# Interface changes in a minibinder against a bacterial nucleotidyltransferase domain-containing protein

Target sequence: MVAAESEIVVIALIVDNTVQIAELCRRQIVRKLEVFGSATTDRFDSATSDVDMIVDLEPYSDDIADRYLDLAYGLEEILGRSVDLITSRSIRNPYFRLAVDSQRETVYEDVNREAAA

Starting binder, 92 residues: QKDEYSAAEIKAREAIVDNLERKAAKLEEASSGNDKAFLKHVRRFINLFELFAEAFEGDSAASKKFYRRIKKLLKRLKGLAKHVEAEIKRRQ

In silico complex, binder last:
Amino acid sequence: MVAAESEIVVIALIVDNTVQIAELCRRQIVRKLEVFGSATTDRFDSATSDVDMIVDLEPYSDDIADRYLDLAYGLEEILGRSVDLITSRSIRNPYFRLAVDSQRETVYEDVNREAAA
Amino acid sequence: QKDEYSAAEIKAREAIVDNLERKAAKLEEASSGNDKAFLKHVRRFINLFELFAEAFEGDSAASKKFYRRIKKLLKRLKGLAKHVEAEIKRRQ
Repeated sequence: MVAAESEIVVIALIVDNTVQIAELCRRQIVRKLEVFGSATTDRFDSATSDVDMIVDLEPYSDDIADRYLDLAYGLEEILGRSVDLITSRSIRNPYFRLAVDSQRETVYEDVNREAAA
Repeated sequence: QKDEYSAAEIKAREAIVDNLERKAAKLEEASSGNDKAFLKHVRRFINLFELFAEAFEGDSAASKKFYRRIKKLLKRLKGLAKHVEAEIKRRQ
């Protein structure tokens, strides 16, 4: 069990609000939401740190811009702090992408996306 | 790979890009406070526009045209973000 200490990767702030985050994600038709950066490490300062997140939104409709904005502001409302919300495709820098890939954890994932069909 | 856009797909994409162009213009007009809140707002639009640049990227003439329009908007907004960043730093 000692070898598993590096598994504490998601801060209590996210865990304590999982239900509200999931409800928001369902409302905005989010495919996947992840957290990365300091919120996946012991360096997170609960008083001052921003929360870095990656979202996968399907661009099926002309209201996608509003869904993205509503998601970003809704996450800040739920978490009570700034949220930097990026898309998975905006991670183009290979050095940044490598660092993000090693420090990202799933917060929400929609395993059933058939409502529009 | 074949890039075949129906008339409906082209129309939908034109509507989205027109909306993005209007949002960019309104954002540029609103640059009066130039504080950290406004900078975050601008960066959210940059992320949004990057999402659509990726979604519309393709090999067809139509895809390339939409992509170029969005990239032009991105250049404008990234310039705005750098300007706002510089003003914030100067005040501190």

## The site

The target was a bacterial nucleotidyltransferase domain-containing protein. The binder's second helix lay across a largely nonpolar target patch of I64, A65, Y68, L69, A72 and Y73, reaching E76 and D84 at one end and R92 at the other. Its first helix met target D62, A65 and D66.

All structures and binding outcomes here were predicted from modeled complexes rather than measured. Names such as Y68 denote target residues unless marked as the binder's, and numbered positions always belong to the binder.

## The nonpolar patch and its rim

The first variant combined K to H at position 23, R to I at position 44 and L to Q at position 51. The lysine had touched A65 and paired with D66, the arginine had contacted L69, A72, Y73, E76 and the V83 backbone, and the leucine had grazed T87. Following these changes, the complex showed improved predicted binding, and all three were kept. Histidine hydrogen-bonded to D66 and touched L69, isoleucine lay against Y73 and E76, and glutamine met I86 and hydrogen-bonded to S90. No single change could be credited.

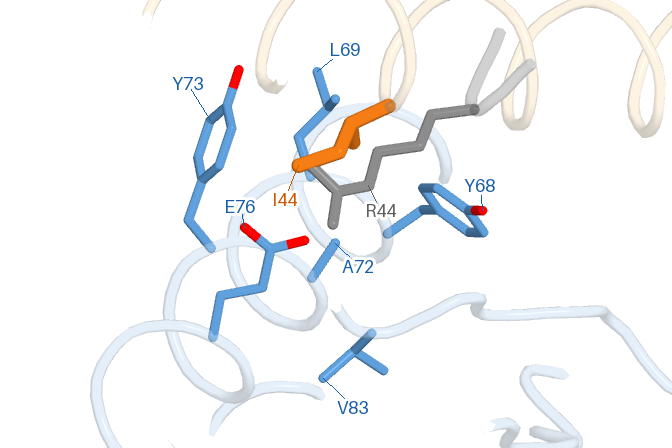
R to I at position 44 near target L69, Y73 and E76, with the old side chain gray, the new one orange and target residues blue. Each close-up shows one of several predicted models, with close polar atoms joined by dashes; the text counts only contacts that most of the models share.

Next came H to R at position 41, where histidine had rested against Y73. Predicted binding went up, and the change was carried forward. Arginine also rested against Y73, while binder N47 gained a hydrogen bond to the L85 backbone. A longer, positive side chain may have suited this aromatic ring and its acidic surroundings.

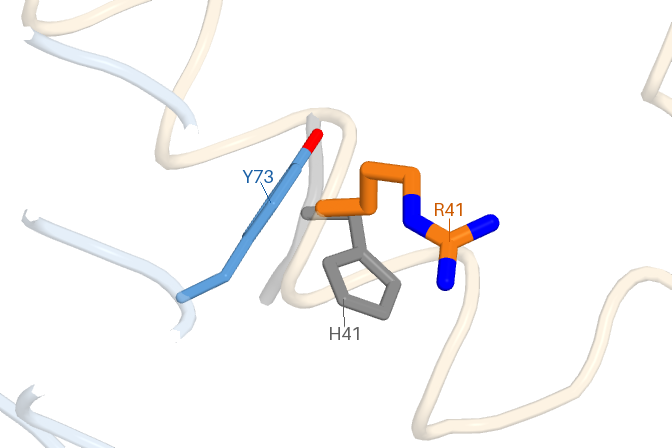
H to R at position 41, beside target Y73.

F to Y at position 52 added a hydroxyl to a ring that had touched Y60 and I64. The variant lost predicted affinity. Tyrosine lay against R89 instead, suggesting that its polar tip was poorly accommodated in the original niche.

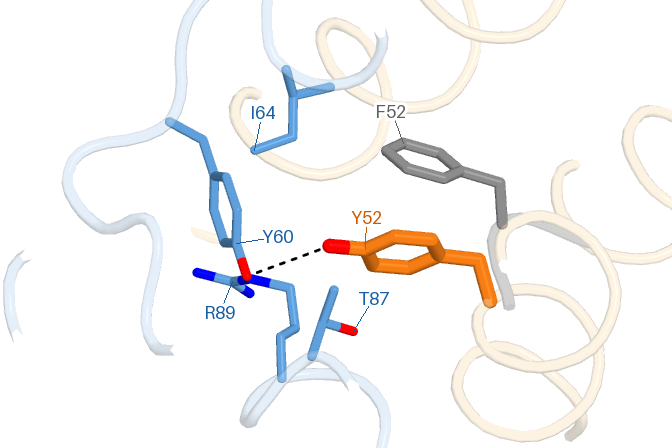
F to Y at position 52, with target Y60, I64 and R89.

L to V at position 48 shortened a side chain nestled among A65, Y68 and L69. Following this change, modeled binding was about the same, and leucine stayed. Valine retained Y68 and L69, and new packing by its neighbors may have offset hydrogen bonds lost at positions 47 and 51.

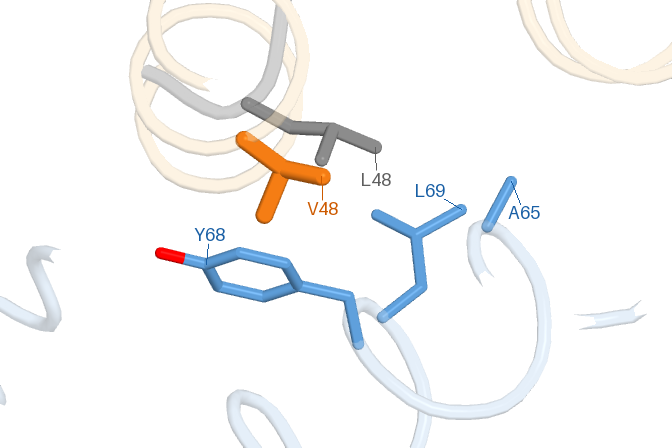
L to V at position 48, among target A65, Y68 and L69.

F to S at position 52 removed the ring lying against Y60 and I64. Predicted binding went down sharply. Serine made no lasting target contact, probably being too small and polar to cover this surface.

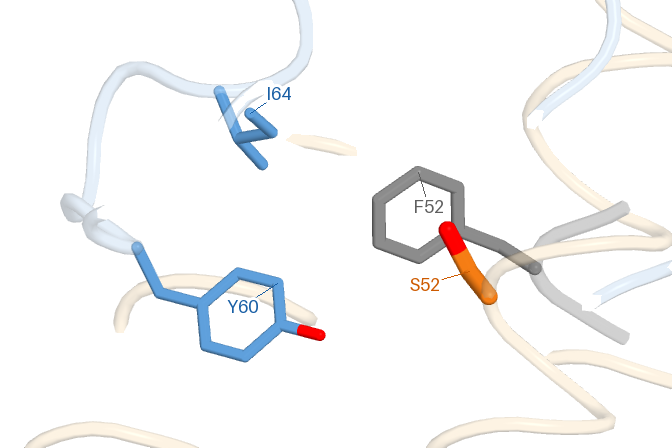
F to S at position 52, with target Y60 and I64.

N to E at position 19 altered a residue that had only brushed D62, D63, A65 and D66. The variant lost much of its predicted affinity. It could not be placed reliably on the target, but repulsion between glutamate and the aspartates was a plausible cause.

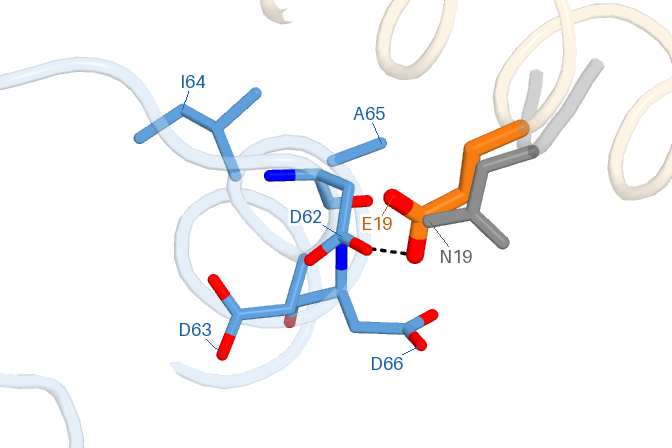
N to E at position 19, near target D62, D63 and D66.

Q to W at position 51 replaced hydrogen bonds to Y68, T87, S90 and the backbone of L85 and T87. Following the change, predicted binding was essentially unchanged, and glutamine stayed. Tryptophan lay against P59, I64, Y68 and T87, so nonpolar burial may have compensated for the polar network.

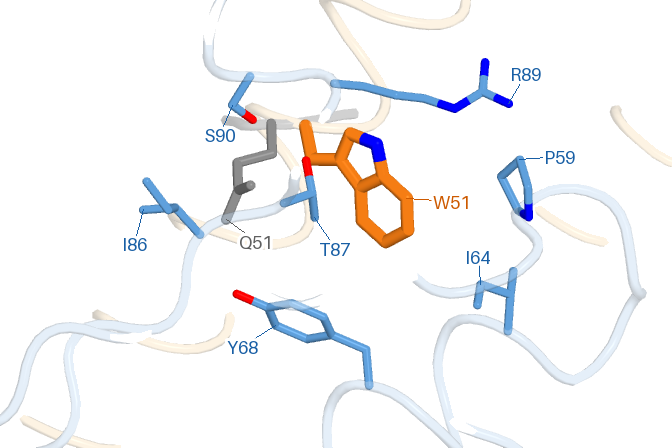
Q to W at position 51, with target P59, I64, Y68 and T87.

L to R at position 48 put a charge where leucine had touched A65, Y68 and L69. Computed binding fell steeply, and no dependable bound arrangement emerged. A site that accepted leucine or valine probably could not bury a long, charged side chain.

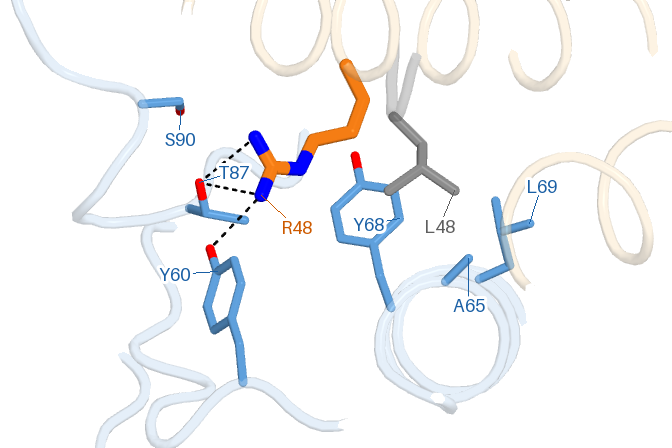
L to R at position 48, near target A65, Y68 and L69.

## The acidic edge and the adjoining target helix

K to R at position 40 exchanged a lysine that had formed a salt bridge with E76. The variant gained predicted affinity and became the best design so far. Arginine paired with both E76 and D84, touched S82 and hydrogen-bonded to the V83 backbone. Its broad guanidinium group likely engaged these partners together more readily than lysine's amine.

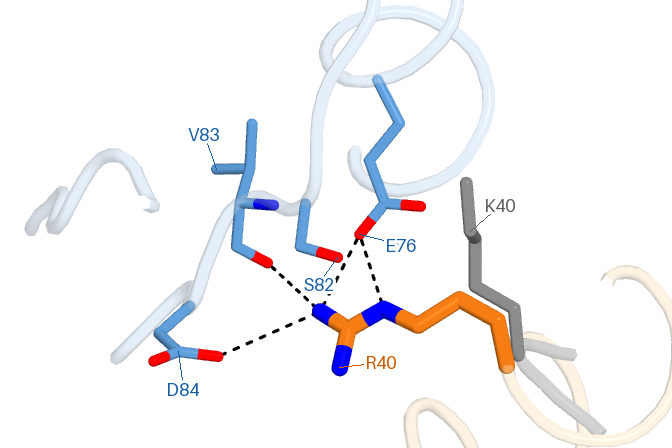
K to R at position 40, with target E76, S82, V83 and D84.

Another variant joined R to F at position 41, L to V at position 48 and A to F at position 55. The arginine had touched Y73, the leucine had met A65, Y68 and L69, and the alanine had grazed R89. Following these changes, predicted binding was severely impaired. Binder F41 kept Y73, valine lost A65, and binder F55 reached Y60 and R89, while binder R40 lost packing against E76 and S82. Valine alone had been tolerated earlier, which pointed to the phenylalanines or the combination.

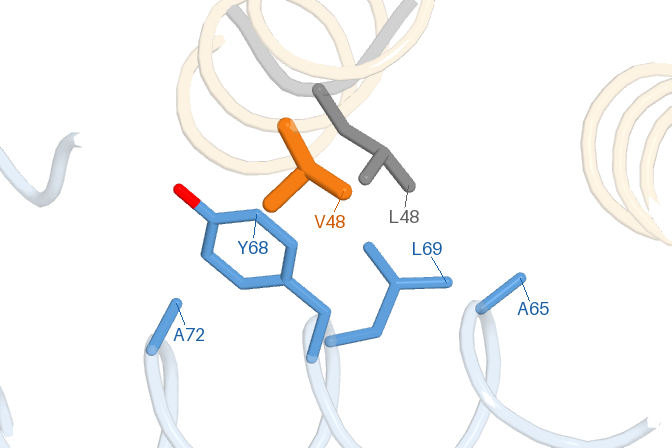
L to V at position 48, with target A65, Y68, L69 and A72.

I to L at position 44 moved the branch point of a side chain touching A72 and Y73. Predicted binding went far down. Leucine kept both contacts and added L69, but binder R40 lost its V83 hydrogen bond and its packing against E76. The altered shape may have unsettled that arginine.

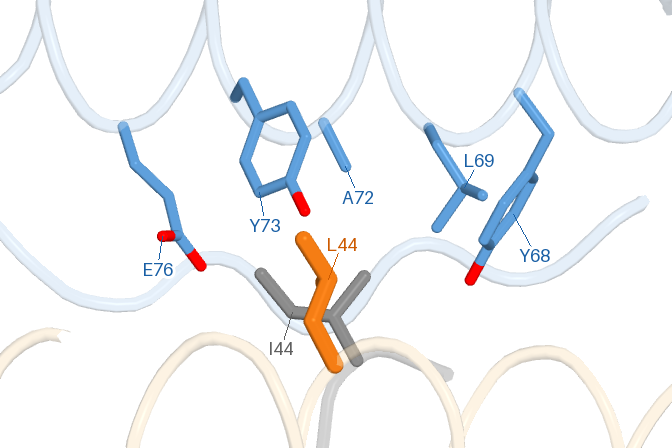
I to L at position 44, near target L69, A72 and Y73.

H to K at position 23 restored the starting residue where histidine had engaged D66 and L69. The variant roughly kept its predicted affinity, and histidine remained. Lysine formed a salt bridge with D66 and touched A65 and L69, so either residue apparently served the aspartate.

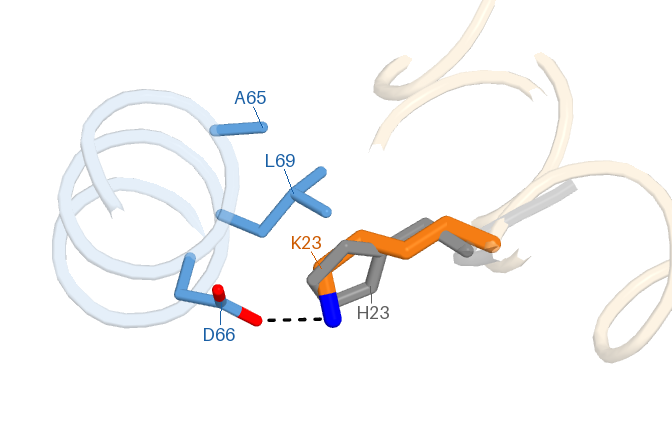
H to K at position 23, with target A65, D66 and L69.

I to V at position 44 trimmed the side chain resting on A72 and Y73. Following this change, the complex showed impaired modeled binding. Valine held only Y73, and binder R40 lost contact with S82, V83 and D84. As with leucine, the result suggested that isoleucine helped position the arginine.

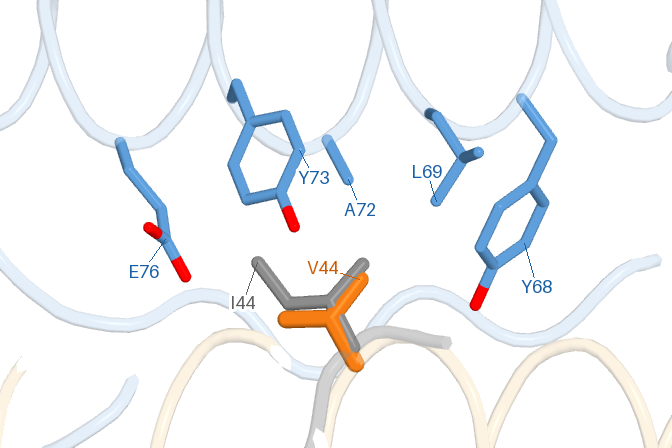
I to V at position 44, near target A72, Y73 and E76.

## The target loops and the binder's periphery

F to L at position 52 substituted an aliphatic side chain for the ring touching Y60 and I64. Predicted binding went up, and leucine was adopted. It retained only Y60, so the contacts did not explain the gain. Given the tyrosine and serine results, a medium-sized nonpolar residue may simply have fitted most easily.

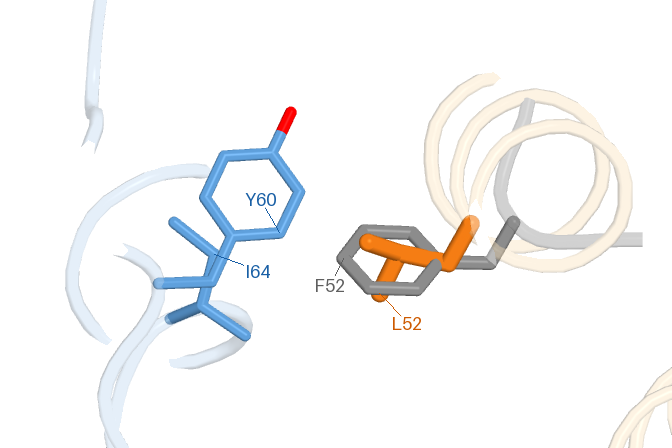
F to L at position 52, with target Y60 and I64.

F to D at position 66 altered a residue in the binder's third helix that had no persistent target contact. The variant kept about the same predicted affinity and was not adopted. Aspartate also stayed clear of the target, which likely explained the indifference.

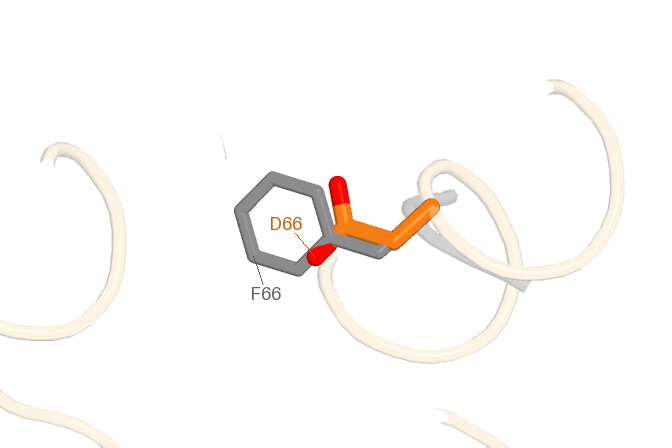
F to D at position 66, with no target residue close enough to show.

L to Y at position 20, N to I at position 47 and E to Y at position 54 were made together. The leucine had grazed A65, the asparagine had grazed Y68, and the glutamate's backbone had hydrogen-bonded to R92. Following these changes, predicted binding was greatly impaired. The binder's placement was too uncertain to trace the loss to any one change.

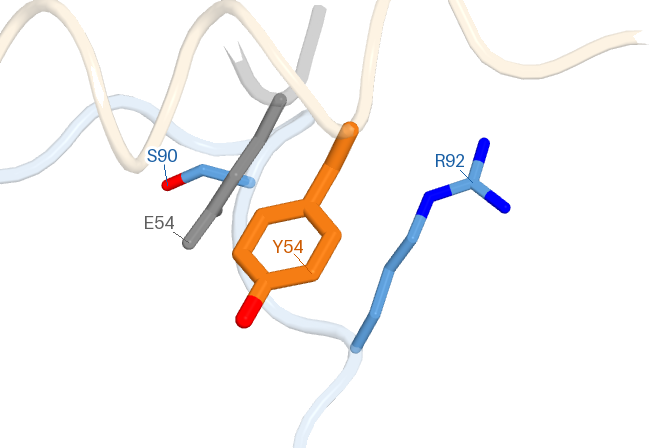
E to Y at position 54, near target S90 and R92.

A further variant combined Q to D at position 51, L to W at position 52 and E to K at position 54. The glutamine had hydrogen-bonded to Y68, L85, T87 and S90, the leucine had touched Y60, and the glutamate had met R92. Computed binding dropped far below that of the best design so far. Aspartate bonded only to S90 and the T87 backbone, tryptophan touched Y60 and I64, and lysine found no stable partner. A thinner polar network, crowding or repulsion from R92 could each have contributed.

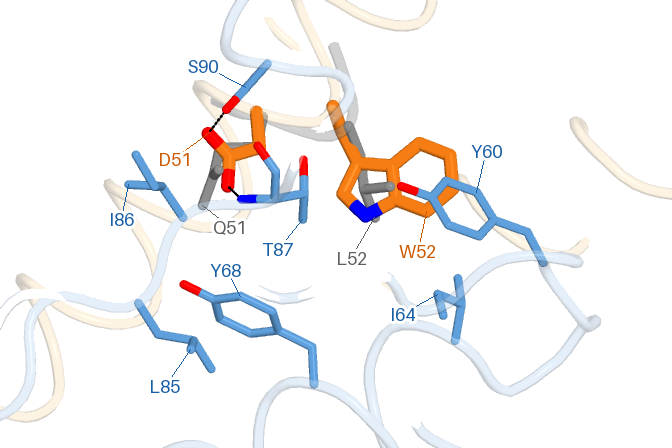
Q to D at position 51 and L to W at position 52, with target Y60, I64, T87 and S90.

## The whole interface

The best design overall carried binder residues H23, R40, R41, I44, Q51 and L52, and was predicted to bind far better than the start, with a confidently modeled interface.

Final sequence: QKDEYSAAEIKAREAIVDNLERHAAKLEEASSGNDKAFLRRVRIFINLFEQLAEAFEGDSAASKKFYRRIKKLLKRLKGLAKHVEAEIKRRQ

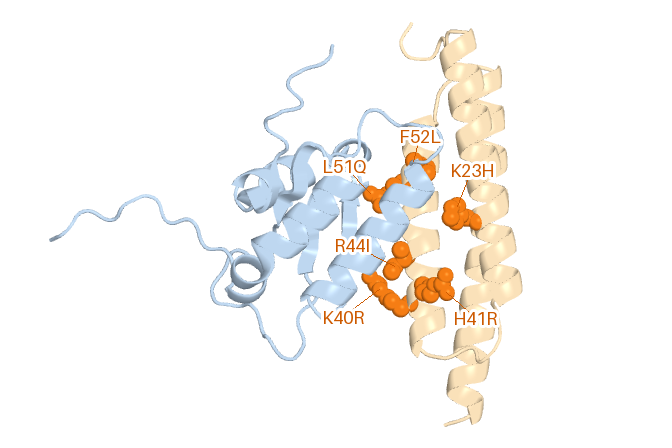
The final complex, with the target pale blue, the binder pale orange and side chains that differ from the start as orange spheres.

The predictions favored a nonpolar core on the binder's second helix: isoleucine at position 44 against Y73, leucine or valine at position 48 against Y68 and L69, and leucine at position 52 against Y60. Around it, they favored arginine at position 40 to span E76 and D84, and at position 41 to cover Y73. Position 51 accepted either hydrogen-bonding glutamine or bulky tryptophan, and position 23 either histidine or lysine facing D66.

They disfavored an acidic residue at position 19 beside the target's aspartates, arginine in the core at position 48, and serine or tyrosine at position 52. At position 44, even leucine and valine weakened predicted binding, suggesting that this target required a particular shape there as well as nonpolar character.